# A helical minibinder and its interface with an ArsR family regulator

The starting design is an 87-residue minibinder that lays three helices against a mostly helical surface of its target, a bacterial ArsR family transcriptional regulator.

Target sequence: MFAAMGTESRLRIMQRLLASHPQGLVVGEIQAALGLSGSNLSHHLDKLRIEGLVRVEREGTFLRYRANAAALQQLLAFLYAECCSRSTAVNPRAILKLNK

Starting design: NNLERDAKMGIKMQEFIAKFLLNIMVAKGEISEDEGKEKLEEFKKFLKENADAVGKGFKRVKKMVKKNEAMTDFQKELFLAISKKLQ

Backbone model:
Amino acid sequence: MFAAMGTESRLRIMQRLLASHPQGLVVGEIQAALGLSGSNLSHHLDKLRIEGLVRVEREGTFLRYRANAAALQQLLAFLYAECCSRSTAVNPRAILKLNK
Amino acid sequence: NNLERDAKMGIKMQEFIAKFLLNIMVAKGEISEDEGKEKLEEFKKFLKENADAVGKGFKRVKKMVKKNEAMTDFQKELFLAISKKLQ
Repeated sequence: MFAAMGTESRLRIMQRLLASHPQGLVVGEIQAALGLSGSNLSHHLDKLRIEGLVRVEREGTFLRYRANAAALQQLLAFLYAECCSRSTAVNPRAILKLNK
Repeated sequence: NNLERDAKMGIKMQEFIAKFLLNIMVAKGEISEDEGKEKLEEFKKFLKENADAVGKGFKRVKKMVKKNEAMTDFQKELFLAISKKLQ
């Protein structure tokens, strides 16, 4: 139960940070948007940061969080490789990072 | 059936991630908004045309998540969070 609620909260955080990219959001903005307690939000942000899903920067007395777009690219590339890159003929010009 | 469900989930997940990544490219000025929409629709069409392969790949990734194989903790956590959102 709590693990499922925690996973949902982290997804909601990721969705807000992705929607605000590239600016990201300071902690107060995330808290206001999602209605999470300060300790609950801090817990989820720390797990996301340790896992590399978000980055944090200091802005004076505030912390700004941004989604780590590279982590999402890596997950998409992994999913794509498992389904579709068995054939070297599969088009690498799709929206993956191979759009040169 | 199970393969059909896996194909639908695999397509949804890749579309979900691709849409966010394309929106980031548009926001950064790397592609136009119209180019982003076109690239997303092209990718969606590709996934639909390869639904069986997408389903098989998604099933394999689900097994890797369960067995802790070939995926980082980061990839597993993100996979599970997105899967829950899309269910």

The binder's helix 1 follows a hydrophobic strip formed by target Leu72, Leu75, Leu76 and Leu79. Helix 2 covers target Phe78, Tyr80 and Glu82, while helix 3 reaches target Leu11 and Leu53. All structures and binding outcomes here are computed, not measured. Each variant is built on and compared with the baseline, the best design so far.

## Helix 3 and the target's Leu53 loop

F74V shrinks binder Phe74, which rests against target Gly52. In this variant, predicted recognition of the target is far better. Val74 meets target Leu53 instead, although binder Leu78 loses target Leu75. A compact, branched side chain probably fits this loop more comfortably than a ring. F74V joins the baseline.

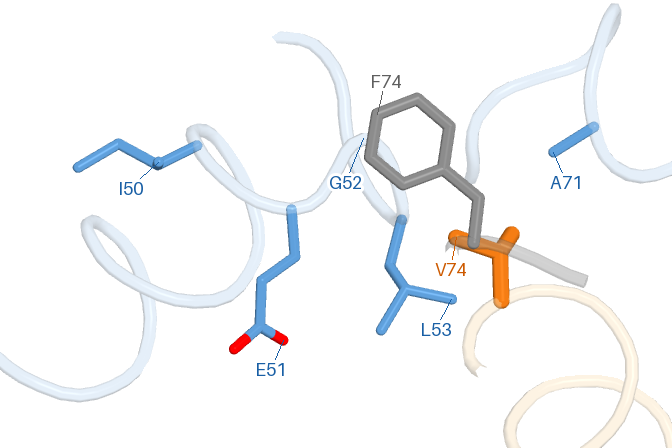
F74V near target Gly52 and Leu53, with the old side chain gray, the new one orange and target residues blue. Throughout, dashed lines are the polar contacts of just the one model drawn; the description keeps to bonds found in a majority of the models.

## Helix 1 along the leucine strip

Q14R and F20V replace binder Gln14, which touches target Leu76 and Leu79, and binder Phe20, which touches target His21, Ala69 and Leu72. With both, the binder is predicted to grip worse. Arg14 adds target Cys83 and a hydrogen bond to Leu79's backbone, but Val20 reaches only target Leu18. Losing the ring's coverage may be responsible, though neither mutation is isolated.

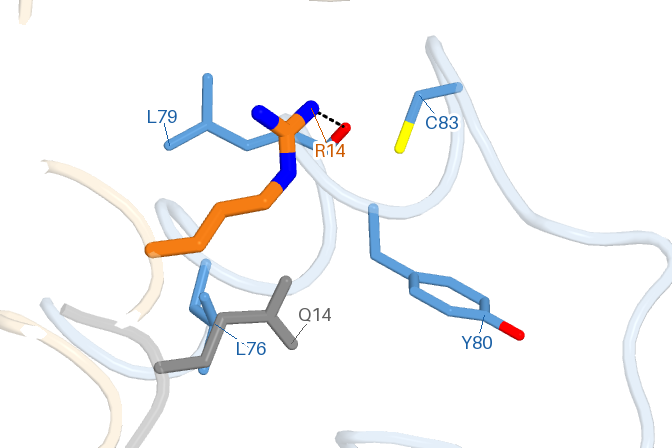
Q14R beside target Leu76, Leu79, Tyr80 and Cys83.

Q14M changes only that glutamine, beside the same leucines. The binder bearing it underperforms the baseline in prediction. Met14 keeps both leucines and adds target Cys83, so the contacts do not explain the decline.

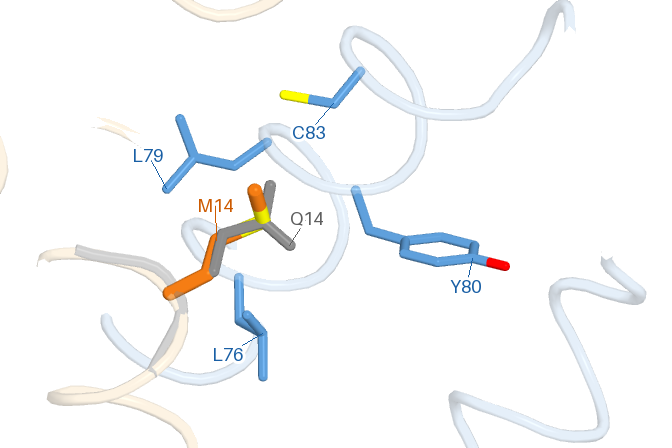
Q14M near target Leu76, Leu79 and Cys83, with the old binder laid onto the new pose.

I17F enlarges binder Ile17, nestled among target Leu72, Leu75 and Leu76, while K28R changes a lysine with no steady partner. Predicted affinity drops sharply. The binder cannot be placed reliably, leaving no new contacts to interpret. The ring may crowd the leucines, but an effect of Arg28 cannot be excluded.

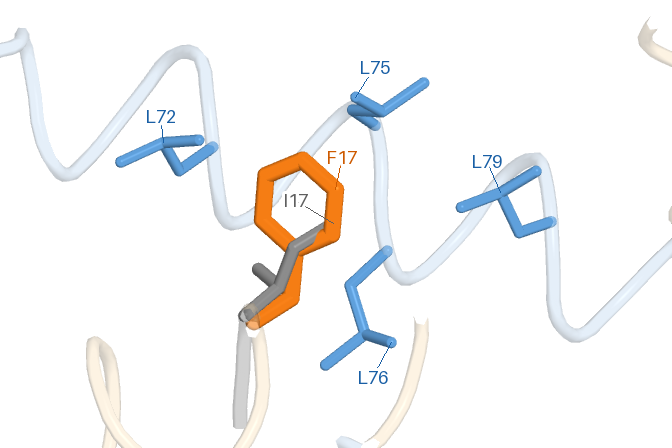
I17F laid onto the earlier design's pose, among target Leu72, Leu75, Leu76 and Leu79.

## Helices 2 and 3 and their connecting loop

A70G alters a loop alanine that grazes target Phe78, and E77M replaces a glutamate lying against target Leu53. The pair seems to help predicted binding. Gly70 stays peripheral, while Met77 keeps target Leu53 and adds Arg10 and Leu11. A flexible, nonpolar chain plausibly suits these leucines better than a charged one, though glycine may contribute too. Both mutations are carried forward.

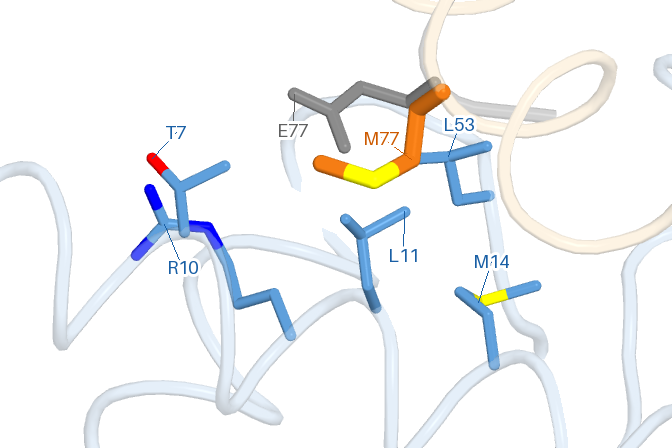
E77M among target Arg10, Leu11, Met14 and Leu53.

V61I changes binder Val61, which contacts target Phe78, Leu79 and Glu82. It comes with A81Q, at an alanine that skims target Leu11, Met14, Gln15 and Leu18. The modelled interface weakens greatly. Ile61 keeps its partners, but Gln81 hydrogen-bonds to the backbone of target Ile50 and Gly52, the pose shifts, and binder Phe20 loses target His21. The longer side chain at 81 may not fit the earlier arrangement.

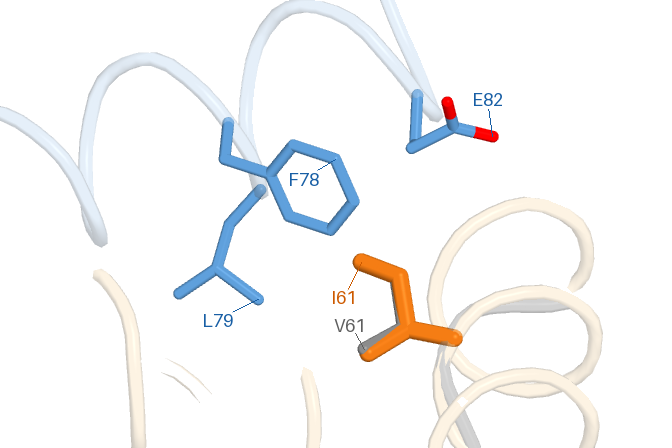
V61I beside target Phe78, Leu79 and Glu82, with the old binder laid onto the new pose.

## Around the target's C-terminal half

M25A trims binder Met25, which leans on target Leu98. Predicted recognition is intact. Ala25 hardly reaches that leucine, suggesting the contact contributes little. The baseline keeps methionine.

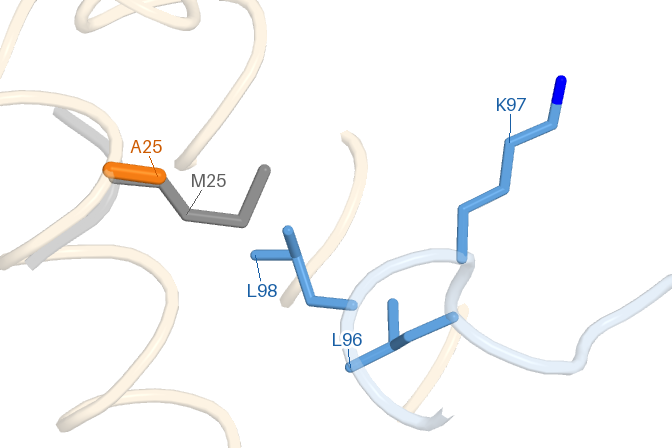
M25A near target Leu96, Lys97 and Leu98.

L21I reshapes binder Leu21, a neighbour of target Ala69, Leu72 and Gln73. With it, the binder is expected to grip about the same. Ile21 touches target Gln73 and Leu76, apparently an even trade of nonpolar contacts, and is not kept.

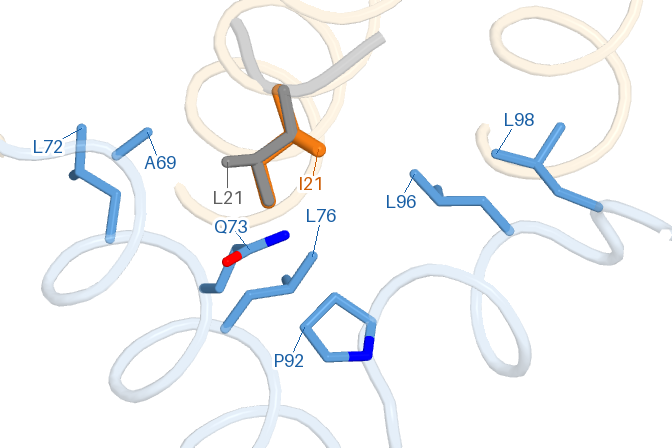
L21I among target Ala69, Leu72, Gln73 and Leu76.

G57Y puts a ring at binder Gly57, just within reach of target Glu82 and Cys83. In prediction, this binder performs like the baseline. Tyr57 meets target Leu79, Glu82 and Cys83 and hydrogen-bonds to Phe78's backbone, but binder Arg60 loses its hydrogen bond to the backbone of target Glu82. Gains and losses may cancel, and glycine stays.

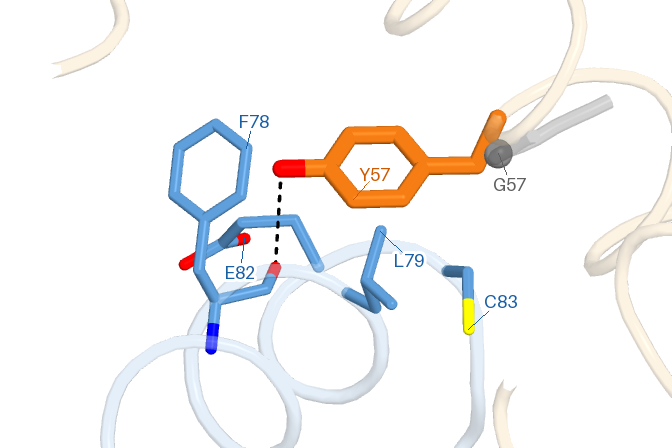
G57Y beside target Phe78, Leu79, Glu82 and Cys83.

K39T shortens a lysine that brushes target Leu96 and Lys97, while A81M extends the alanine near target Leu11, across the interface. Computed affinity decreases. Thr39 finds target Ile95 and Met81 finds target Leu11 and Met14, yet binder Phe16 loses target Leu18, and binder Phe20 loses its backbone hydrogen bond to target His21. Both losses also accompany A81Q, hinting that bulk at 81 disturbs helix 1.

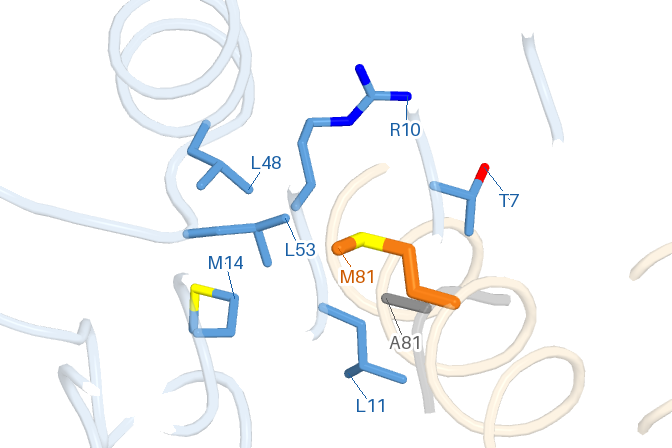
A81M near target Leu11, Met14 and Leu53, with the old binder laid onto the new pose.

L22Y replaces binder Leu22, which sits against target Leu96. It seems not to matter for predicted binding. Tyr22 meets target Leu98 instead, probably an equivalent hydrophobic partner, and the baseline is unchanged.

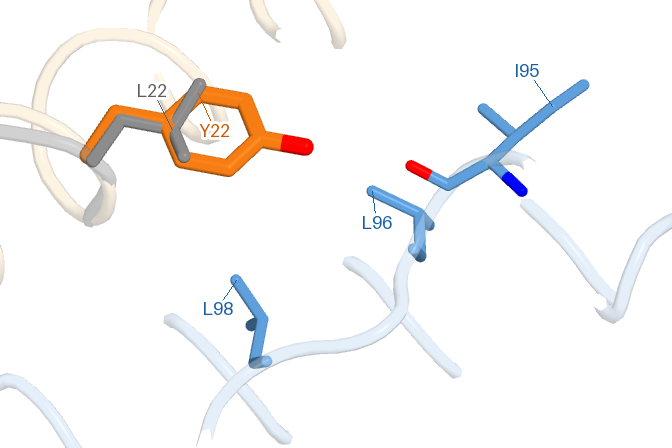
L22Y near target Ile95, Leu96 and Leu98.

## Beside the target's His21

N23D puts a negative charge at binder Asn23, which contacts target His21. The model says the interface strengthens. Asp23 only grazes the histidine, and binder Ala18 loses target Leu96, so contacts offer no explanation, though longer-range electrostatics might. N23D enters the baseline.

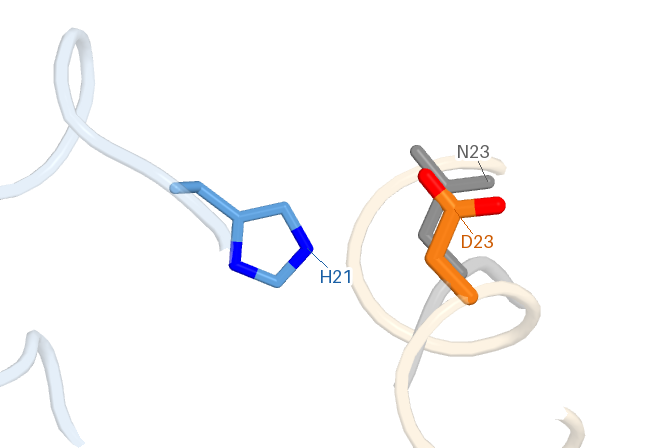
N23D beside target His21.

I24D swaps binder Ile24, also against target His21, for aspartate. In this variant, predicted recognition is better. Asp24 keeps the contact and adds a hydrogen bond to the histidine, while binder Phe20, Leu21 and Ala27 gain target Leu18, Leu76 and Pro22, respectively. A hydrogen-bond acceptor likely suits this polar ring better than a hydrocarbon does. I24D is kept.

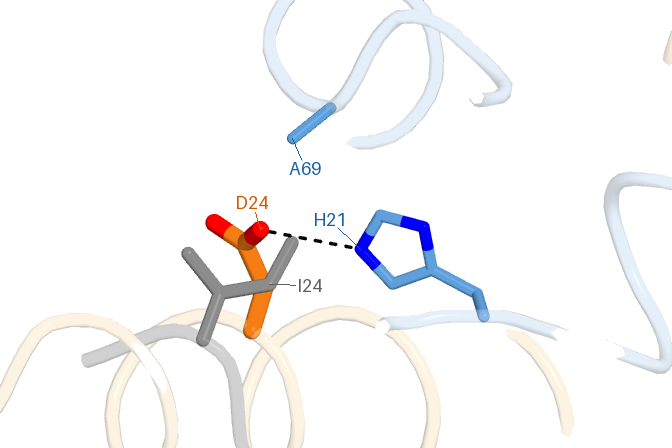
I24D near target His21 and Ala69.

## The core and rim of the interface

L22I changes the leucine against target Leu96, and F79Y adds a hydroxyl to binder Phe79, which lightly touches target Leu75 and Leu79. The predicted grip is about the same. Ile22 skims target Leu96 and Leu98, and Tyr79 skims target Leu75, suggesting that both positions are peripheral. Neither mutation is retained.

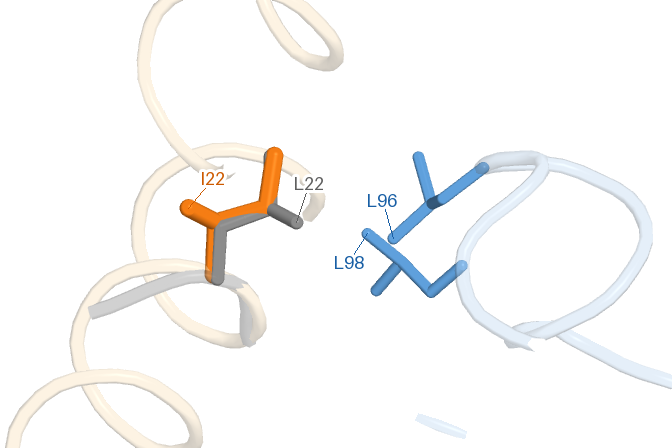
L22I near target Leu96 and Leu98.

I17L alters the isoleucine on the leucine strip, while F20V removes a ring now spanning target Leu18, His21, Ala67, Ala69 and Leu72. The binder bearing both is predicted to underperform the baseline. Leu17 retains the same partners, but Val20 keeps only target His21. Both variants containing F20V fare worse, which points to the missing ring without proving it responsible.

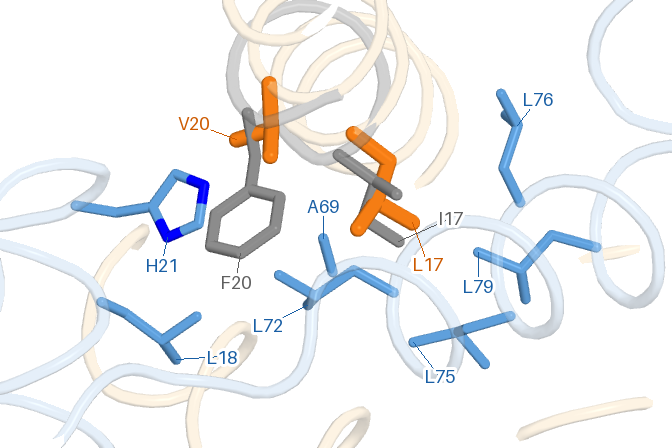
I17L and F20V among target Leu18, His21, Ala69, Leu72, Leu75 and Leu76.

Q14Y and L22W place aromatics at binder Gln14, against target Leu76 and Leu79, and binder Leu22, against target Leu96. Predicted affinity is maintained. Both keep their partners, and Tyr14 adds contact with target Tyr80 and hydrogen bonds to the target's backbone. However, binder Phe43 loses target Leu76 and Tyr80, perhaps offsetting those gains. The baseline stands.

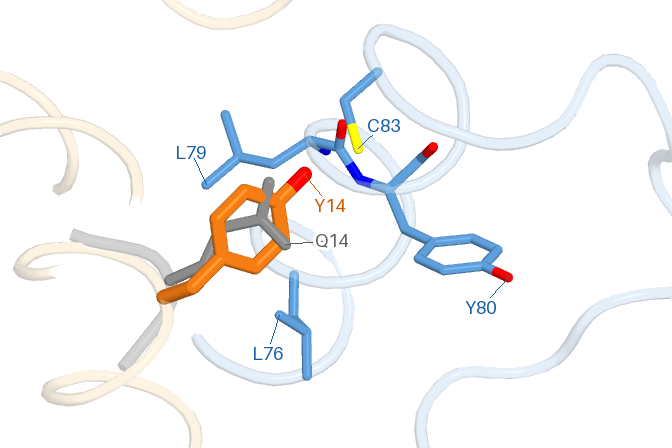
Q14Y beside target Leu76, Leu79, Tyr80 and Cys83.

E30F replaces binder Glu30, a loop residue that forms a salt bridge with target Arg93. The model rates the interface about as strong as before. Phe30 finds no steady partner, so the salt bridge is probably worth little, as is common for charge pairs exposed to water. Glutamate stays.

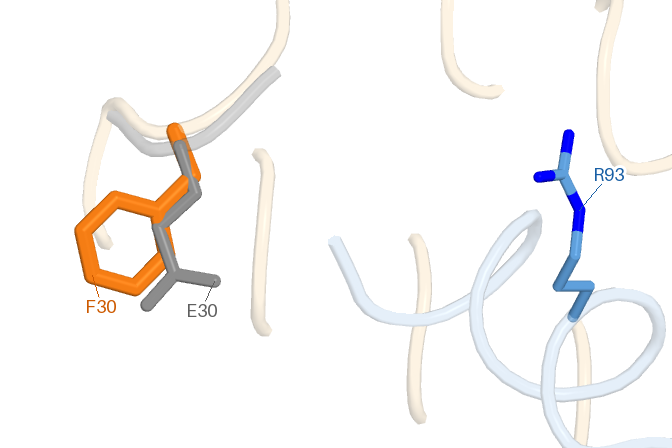
E30F near target Arg93.

## The whole interface

The best design carries N23D, I24D, A70G, F74V and E77M. Its interface is modelled with confidence, and it is predicted to bind far better than the start.

Final design: NNLERDAKMGIKMQEFIAKFLLDDMVAKGEISEDEGKEKLEEFKKFLKENADAVGKGFKRVKKMVKKNEGMTDVQKMLFLAISKKLQ

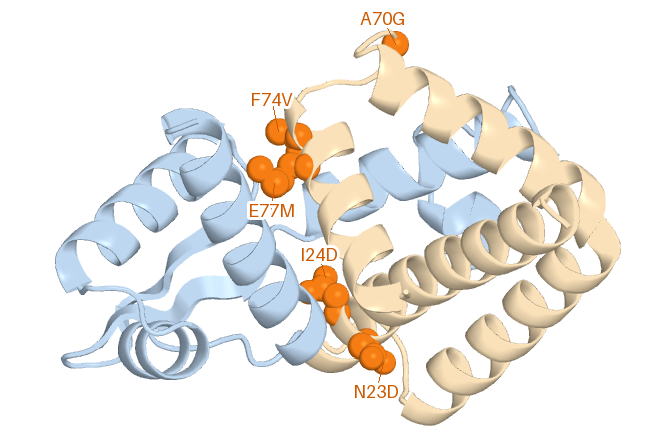
The final complex, with the target pale blue, the binder pale orange and side chains that differ from the start as orange spheres.

The predictions favor a hydrophobic core with a polar partner for target His21. Binder Ile17, Phe20, Leu21 and Phe43 cover the leucine strip, while binder Val61 and Met64 cover target Phe78. Position 17 appears to want an aliphatic chain, 20 an aromatic ring, and 21 either leucine or isoleucine. Near target Leu53, the predictions prefer a compact valine at binder position 74 and methionine at 77, the latter tested only alongside Gly70. Near target His21, they favor aspartates at binder positions 23 and 24.

They disfavor methionine at binder position 14 and, on the weaker evidence of paired mutations, a ring at 17, valine at 20 and long side chains at 81. Positions 22, 25 and 30 tolerate the changes tried. Added bulk brings no predicted benefit where its new contacts come at a neighbour's expense.